How does a nanobody grip the side of a helical bundle? The site on this target, a four helix bundle protein from Myxococcota, mixes aliphatic side chains and a tyrosine with charged arginines and glutamates. A binder has to fit its loops against that surface, and any polar group it buries gives up its bonds to water.

Target sequence: MLRIYTDAVELVRAAAQLGEAVRTRSAELARQLERAAISVPLNVAEGAGVRGGHRRARNLTALGSAREVSACLDVIEALGAARVDGAMRARLDRIIGTLVRCTR

Starting nanobody (VHH) sequence: EVQLVESGGRLVRTGGSLRLSCAASGRTSNISVLGWFRQAPGKEREVVAAIFILIGMIWHADFVKGRFTISRDNAKNTVYLQMNSLKPEDTAVYYCAAVDPDEELKPVRLYWGQGTQVTVSS

Here is the predicted structure of the unmutated complex.
Amino acid sequence: MLRIYTDAVELVRAAAQLGEAVRTRSAELARQLERAAISVPLNVAEGAGVRGGHRRARNLTALGSAREVSACLDVIEALGAARVDGAMRARLDRIIGTLVRCTR
Amino acid sequence: EVQLVESGGRLVRTGGSLRLSCAASGRTSNISVLGWFRQAPGKEREVVAAIFILIGMIWHADFVKGRFTISRDNAKNTVYLQMNSLKPEDTAVYYCAAVDPDEELKPVRLYWGQGTQVTVSS
Repeated sequence: MLRIYTDAVELVRAAAQLGEAVRTRSAELARQLERAAISVPLNVAEGAGVRGGHRRARNLTALGSAREVSACLDVIEALGAARVDGAMRARLDRIIGTLVRCTR
Repeated sequence: EVQLVESGGRLVRTGGSLRLSCAASGRTSNISVLGWFRQAPGKEREVVAAIFILIGMIWHADFVKGRFTISRDNAKNTVYLQMNSLKPEDTAVYYCAAVDPDEELKPVRLYWGQGTQVTVSS
């Protein structure tokens, strides 16, 4: 019943598409975006298979990665490197909100 | 439950090539992600390449792009990592990973292989 995993996978799709557009302006920013996005679903999946403090640690890592995605999107817009879709921002906000609640 | 067994890791010279294999067994029909990770001594584990089956996407990390290629047997029981133009910094233990998504009462799970050592010498 972990719907956040599905949202996180769709975030990866969006980040890959955005990264292609960003790469012509900054390969480094595209790399950071894609790596951070990939990390979210993988840490969520790892956390789901463990208990207690290890689960919380995996979810905190996923949260950190999701916040890194948010920071990359902010930089992308500030540089005018690509257009960031509002649906992508909304999905990311849901993921972050869920991870904040799971890690309290 | 999914079991993953890696093979193919060995010592190779800089510039050499190597193919890693990962055999998946058990309940493999619902795997949503297949990937390769690596961990060098004293460093954090990092994703090298992944196949996101549900969204039809293959991803490679930029540090291996153009040199490594992840692929999958059509039978869906084996994933490969073709490694070309190897560099000393590619020295690491390489792990196969699979994600089984949450489909009802089961939580999403990430499964790991035991790892296979790749060493690239000067």

Nothing here is measured in a laboratory: the structures and the effects on binding are all computed predictions. Residues are numbered sequentially along each chain, not by an antibody scheme. Every mutation is in the binder, and each mutant is compared with the parent sequence, the best design up to that point.

Is the mutant carrying p.Phe52Val and p.Arg109Leu an improvement over the starting sequence?

Result: No, it is predicted to be a large step backward. In the parent, Phe52 of CDR2 rests against target Val12 and Ile38, while Arg109 of CDR3 only grazes target Ala45 and Gly49. The mutant cannot be placed reliably on the target. Losing the aromatic ring seems the likelier cause, though the mutations are not tested separately. Neither is kept.

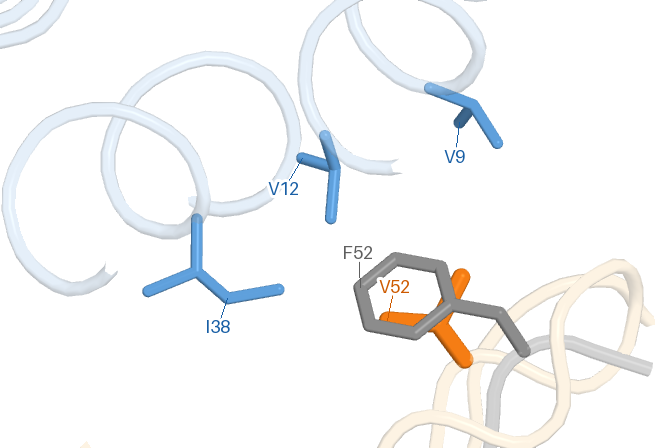
The p.Phe52Val site near target Val9, Val12 and Ile38, with the old side chain gray, the new one orange and target residues blue. Throughout, dashed lines are the polar contacts of just the one model drawn; the text goes by what most predictions agree on, which may be fewer bonds.

Would the p.Pro101Ala mutant bind more weakly than the parent sequence, or more strongly?

Result: Much more strongly, by prediction. Proline and alanine at this CDR3 position both lie against target Tyr5, so the contacts do not explain the gain. Proline restricts the backbone, and removing it may let the loop settle more comfortably. Ala101 joins the parent sequence.

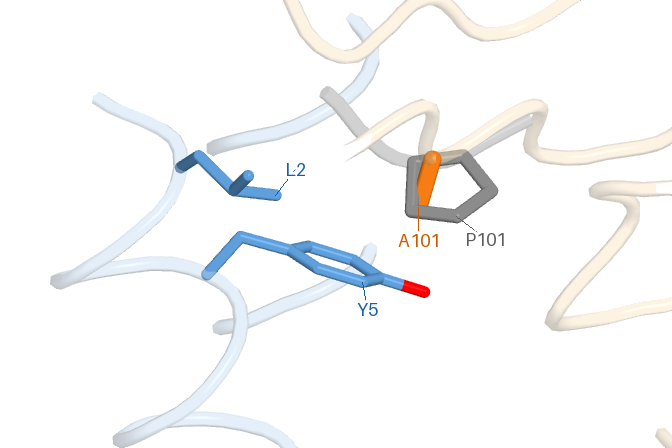
The p.Pro101Ala site with target Leu2 and Tyr5.

A colleague asks how p.Val99Ser together with p.Val108Met affects binding. What is your opinion?

Result: Binding is expected to be far poorer. In the parent, both CDR3 valines touch target Tyr5 and Ala45, and Val108 also reaches target Leu2. No dependable complex emerges for the mutant. Serine offers less nonpolar surface and methionine is longer and more flexible, so either could spoil the fit. The parent stands.

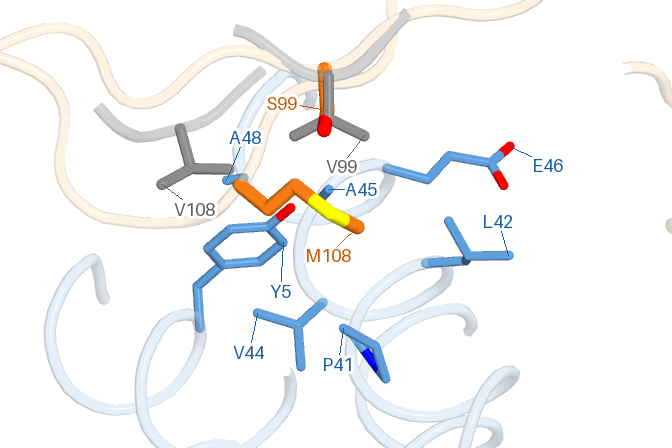
Mutations p.Val99Ser and p.Val108Met laid onto the parent's pose, near target Tyr5, Leu42, Ala45 and Ala48.

Briefly: p.Val99Thr and binding?

Result: It severely impairs predicted binding and is dropped. Where binder Val99 sits against target Tyr5 and Ala45, the threonine mutant has no trustworthy placement. Threonine is nearly the shape of valine, with a hydroxyl replacing a methyl, which suggests that this spot tolerates polarity poorly.

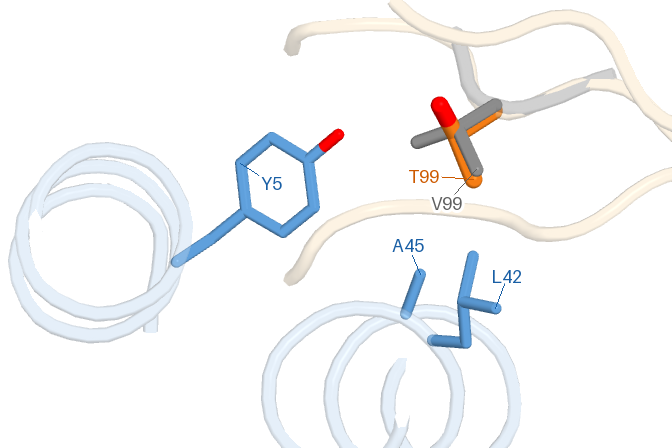
Mutation p.Val99Thr laid onto the parent's pose, with target Tyr5, Leu42 and Ala45.

What happens to affinity when p.Met57Val is introduced?

Result: Computed affinity rises. Met57 in CDR2 touches target Val12 and Ala16, whereas valine keeps only Ala16. Added contact therefore cannot account for the gain; perhaps valine has less freedom of motion to lose on binding. Val57 is carried forward alongside Ala101.

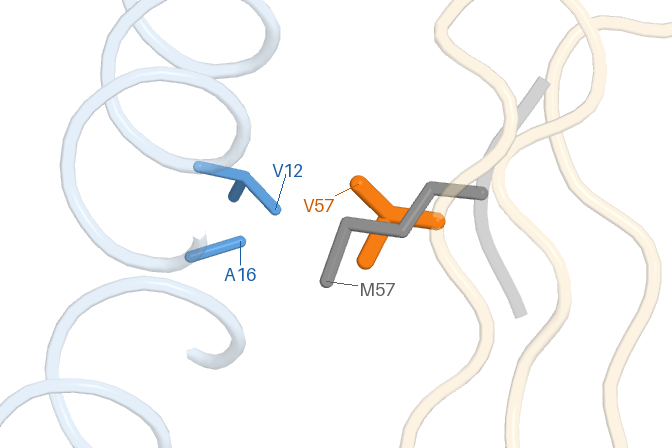
The p.Met57Val site with target Val12 and Ala16.

Does p.Trp59His improve on the parent sequence?

Result: No, it is a predicted step backward. Trp59 in CDR2 spans target Arg35 and Ile38, while histidine reaches only Ile38. The broad indole probably covers the helix in a way that the smaller, more polar ring cannot. Tryptophan stays.

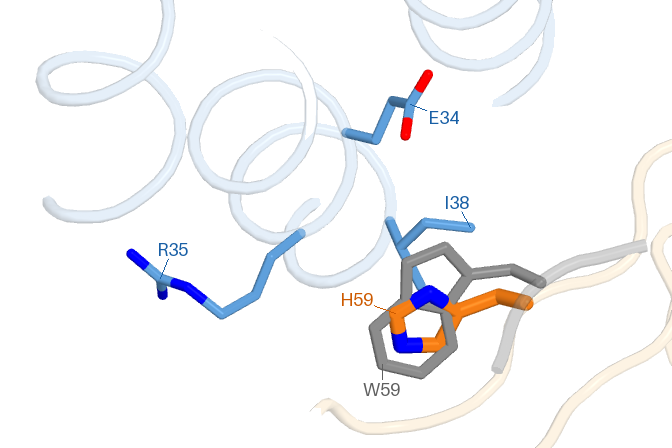
The p.Trp59His site with target Glu34, Arg35 and Ile38.

Would p.Ile55Tyr with p.Val57Ile make binding weaker or stronger?

Result: Far weaker, the prediction says. Ile55 in CDR2 nestles among target Val9, Val12 and Arg13. Tyrosine keeps Val9 and Arg13 but trades Val12 for contact and a hydrogen bond with target Glu10. Binder residue 57 switches from target Ala16 to Arg13, and binder Trp59 loses target Arg35. The new bond apparently fails to repay the disturbed packing, but the blame cannot be divided. Both mutations are discarded.

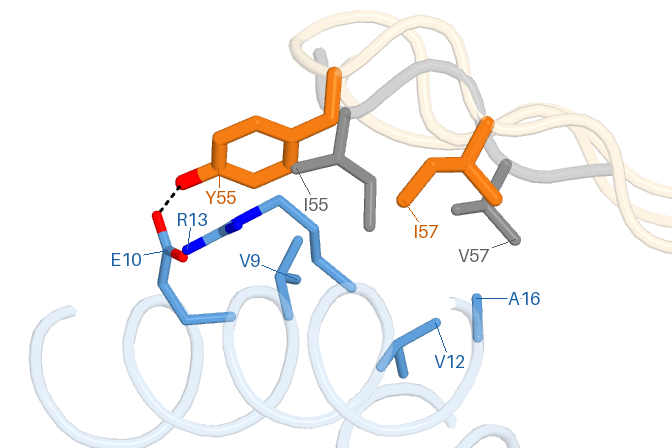
Mutations p.Ile55Tyr and p.Val57Ile with target Val9, Glu10, Val12, Arg13 and Ala16.

My colleague wonders how the p.Val99Leu mutant compares with the parent sequence. What would you say?

Result: It is predicted to bind much more poorly. The parent's Val99 fits against target Tyr5 and Ala45, but with leucine no convincing bound arrangement is found. Being nonpolar is evidently not enough, and leucine's longer reach and more distant branch point may not suit the space. Valine is retained.

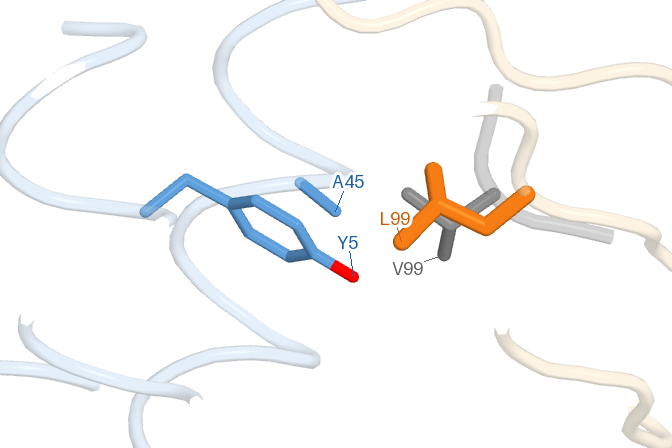
The p.Val99Leu site with target Tyr5 and Ala45.

In short: p.Glu103Trp plus p.Val108Ile, and binding?

Result: The pair impairs modelled binding. Glu103 in CDR3 leans on target Leu2, which tryptophan hardly reaches despite its size. Binder Ile108 keeps valine's contacts with target Leu2, Tyr5 and Ala45, while binder Val57 parts from target Ala16. Thinner packing may explain the decline, though neither mutation is isolated. The parent is unchanged.

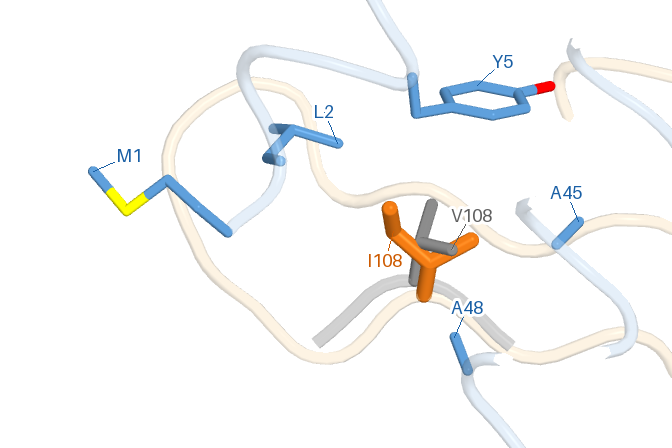
The p.Val108Ile site with target Leu2, Tyr5, Ala45 and Ala48.

How does affinity respond to p.Val33Leu?

Result: Predicted affinity falls sharply. Val33 in CDR1 just brushes target Tyr5 and Leu42. Leucine makes fuller contact with Leu42, and binder Asp62 gains a salt bridge to target Arg35. However, binder Val57, Trp59 and Glu103 lose their respective contacts with target Ala16, Arg35 and Leu2. The extra bulk may act as a wedge that unseats other parts of the interface. It is not adopted.

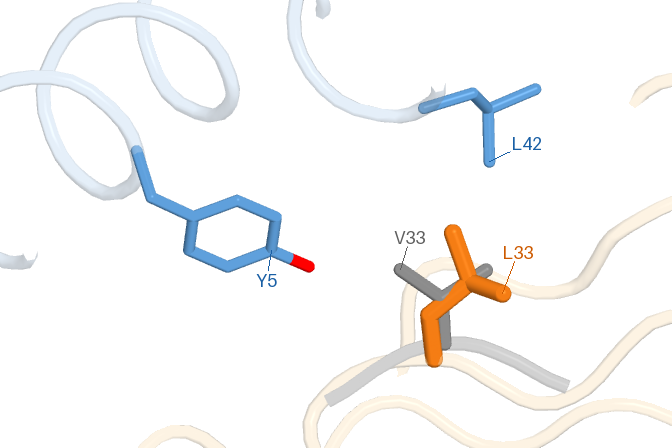
The p.Val33Leu site with target Tyr5 and Leu42.

Is the mutant with p.Val57Tyr and p.Leu110Met an improvement over the parent sequence?

Result: Yes, a predicted improvement. Binder Val57 touches only target Ala16, whereas tyrosine extends across target Val12, Ala16 and Ile38. Met110 in CDR3 meets target Ala45 and Glu46, as leucine does. Elsewhere, binder Trp59 gains target Glu34, and binder Asp62 loses its packing against target Arg31. The ring's wider nonpolar coverage is a plausible reason, but methionine may contribute too. Both enter the parent sequence, which retains Ala101.

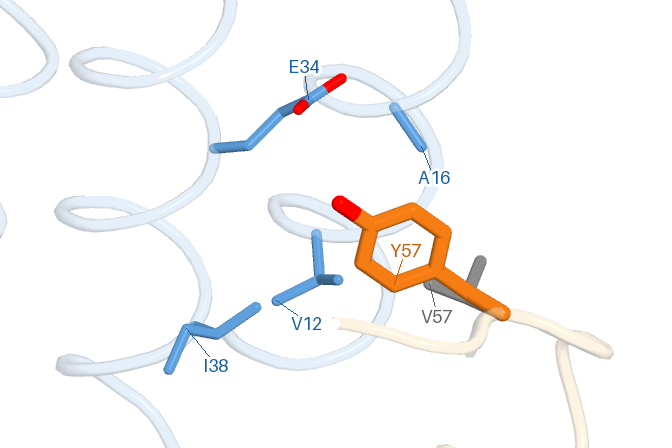
The p.Val57Tyr site with target Val12, Ala16, Glu34 and Ile38.

Would a mutant combining p.Ser32Leu and p.Lys106Ser bind more weakly or more strongly?

Result: Much more weakly, as computed. Ser32 in CDR1 touches target Tyr5 and hydrogen bonds to it; leucine keeps the touch but loses the bond. Binder residue 106 only skims target Leu2 in either form. Binder Ala101 also loses target Tyr5, while at target Arg31, binder Asp62 regains packing and the like charge of binder Lys65 is no longer close. The poorer hold on Tyr5 is the likely cause, although the mutations come as a pair. Neither is kept.

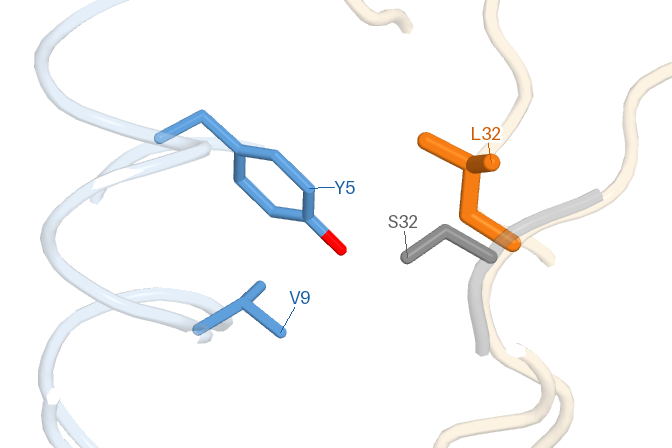
The p.Ser32Leu site with target Tyr5 and Val9.

A colleague would value your opinion on p.Val33Arg. Does it bind better or worse than the parent sequence?

Result: Far worse is the prediction. The parent's Val33 makes only glancing contact with target Tyr5 and Leu42, and the arginine mutant yields no reliable complex to inspect. Taken with the leucine result, this suggests limited room, with a buried charge as a possible further cost. Valine remains.

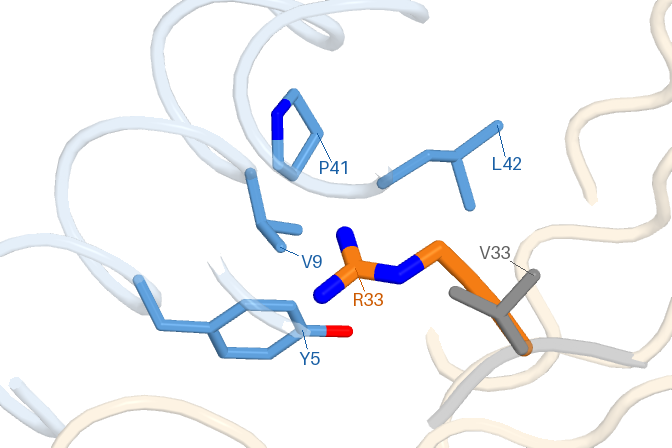
Mutation p.Val33Arg laid onto the parent's pose, with target Tyr5, Val9, Pro41 and Leu42.

Briefly: p.Val99Ile and binding?

Result: No appreciable effect is predicted. Isoleucine preserves valine's contacts with target Tyr5 and Ala45, probably because it too is nonpolar and branched at the beta carbon. Binder Tyr57 loses target Ile38 and binder Trp59 loses target Glu34, perhaps offset by the separation of binder Lys65 from target Arg31. With no gain, the parent keeps valine.

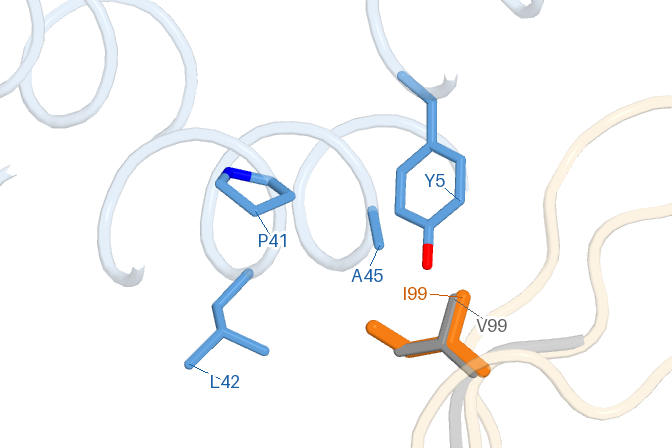
The p.Val99Ile site with target Tyr5, Pro41, Leu42 and Ala45.

What happens to affinity with p.Ile55Gln?

Result: Modelled affinity falls. Glutamine retains isoleucine's contacts with target Val9 and Arg13 and hydrogen bonds to target Glu10, but gives up target Val12. Binder Tyr57 and Trp59 also lose target Ile38 and Glu34, respectively. As with tyrosine at this position, a polar bond seems a poor exchange for nonpolar packing. Isoleucine stays.

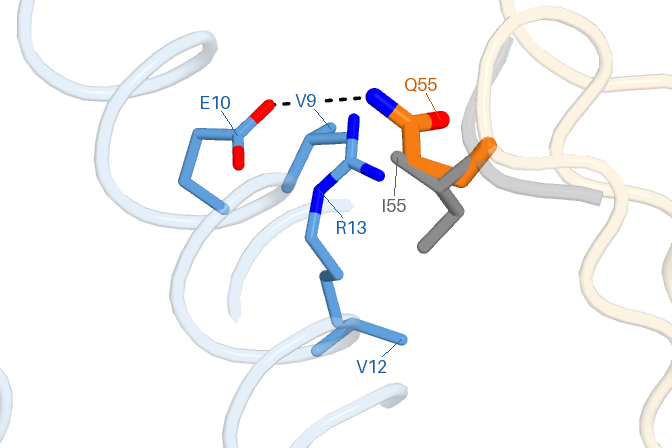
The p.Ile55Gln site with target Val9, Glu10, Val12 and Arg13.

Do p.Ile55Trp and p.Val99Phe together improve on the parent sequence?

Result: No, they are a large predicted step backward. In the parent, Ile55 meets target Val9, Val12 and Arg13, and Val99 meets target Tyr5 and Ala45. The mutant's position on the target is too uncertain to describe. Either aromatic ring could overfill its space, and neither is carried forward.

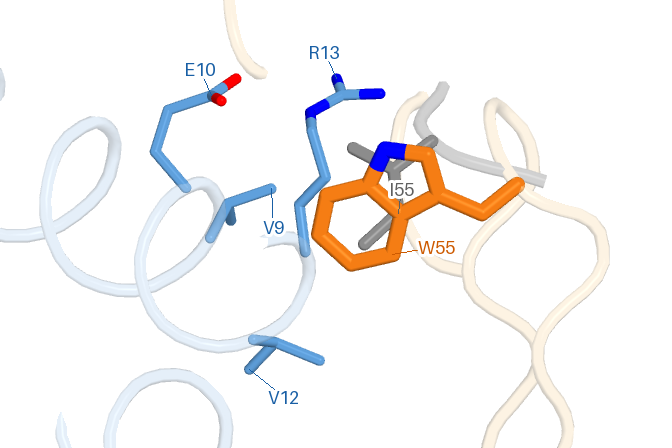
The p.Ile55Trp site with target Val9, Glu10, Val12 and Arg13.

Would p.Val99Asp weaken binding or strengthen it?

Result: It is expected to weaken it greatly. Aspartate replaces valine's packing against target Tyr5 and Ala45 with a hydrogen bond to Tyr5, and the binder shifts. Binder Ser32 loses both its bond and its packing with that tyrosine, and binder Tyr57 loses target Ile38. A charge in this nonpolar spot probably forces the rearrangement. The parent stands.

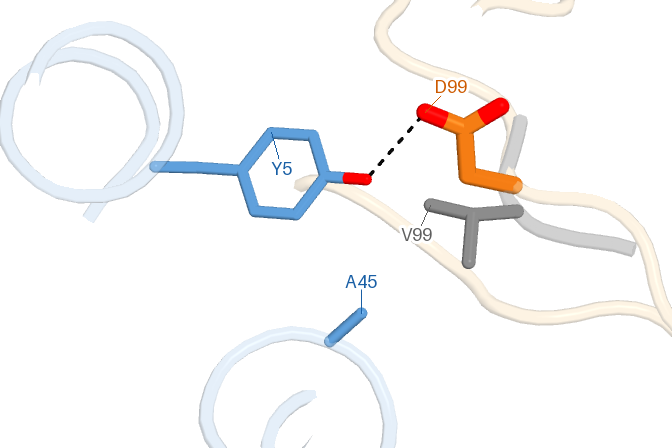
The p.Val99Asp site with target Tyr5 and Ala45.

The best design overall differs from the start by p.Met57Tyr, p.Pro101Ala and p.Leu110Met. It is predicted to bind far better, and its interface is modelled with confidence.

Final sequence: EVQLVESGGRLVRTGGSLRLSCAASGRTSNISVLGWFRQAPGKEREVVAAIFILIGYIWHADFVKGRFTISRDNAKNTVYLQMNSLKPEDTAVYYCAAVDADEELKPVRMYWGQGTQVTVSS

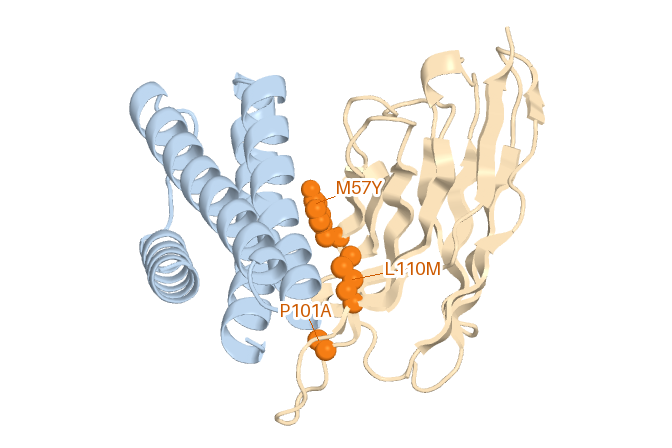
The whole final complex, with the target pale blue, the binder pale orange and the side chains that differ from the start as orange spheres.

What does this target want from a binder?

Around target Tyr5 and Ala45, the predictions favor a nonpolar, beta-branched side chain at binder position 99, either valine or isoleucine. They clearly prefer alanine to proline at binder position 101. The best design also keeps Ser32 for its hydrogen bond to target Tyr5, with Val108 and Met110 covering target Ala45, although these positions are varied only in paired mutations.

Across target Val9, Val12, Ala16 and Ile38, the predictions favor a broad hydrophobic CDR2 face made of Phe52, Ile55, Tyr57 and Trp59. Single mutations support Ile55 and Trp59, while the evidence for Phe52 and Tyr57 comes from pairs. The binder's framework adds untested contacts: Val47 on target Leu42, Trp112 on target Glu46, and a salt bridge from Asp62 to target Arg31.

In the binder, the predictions disfavor polarity, charge or leucine at 99, larger side chains at 33, histidine at 59, and giving up nonpolar packing at 55 for a hydrogen bond.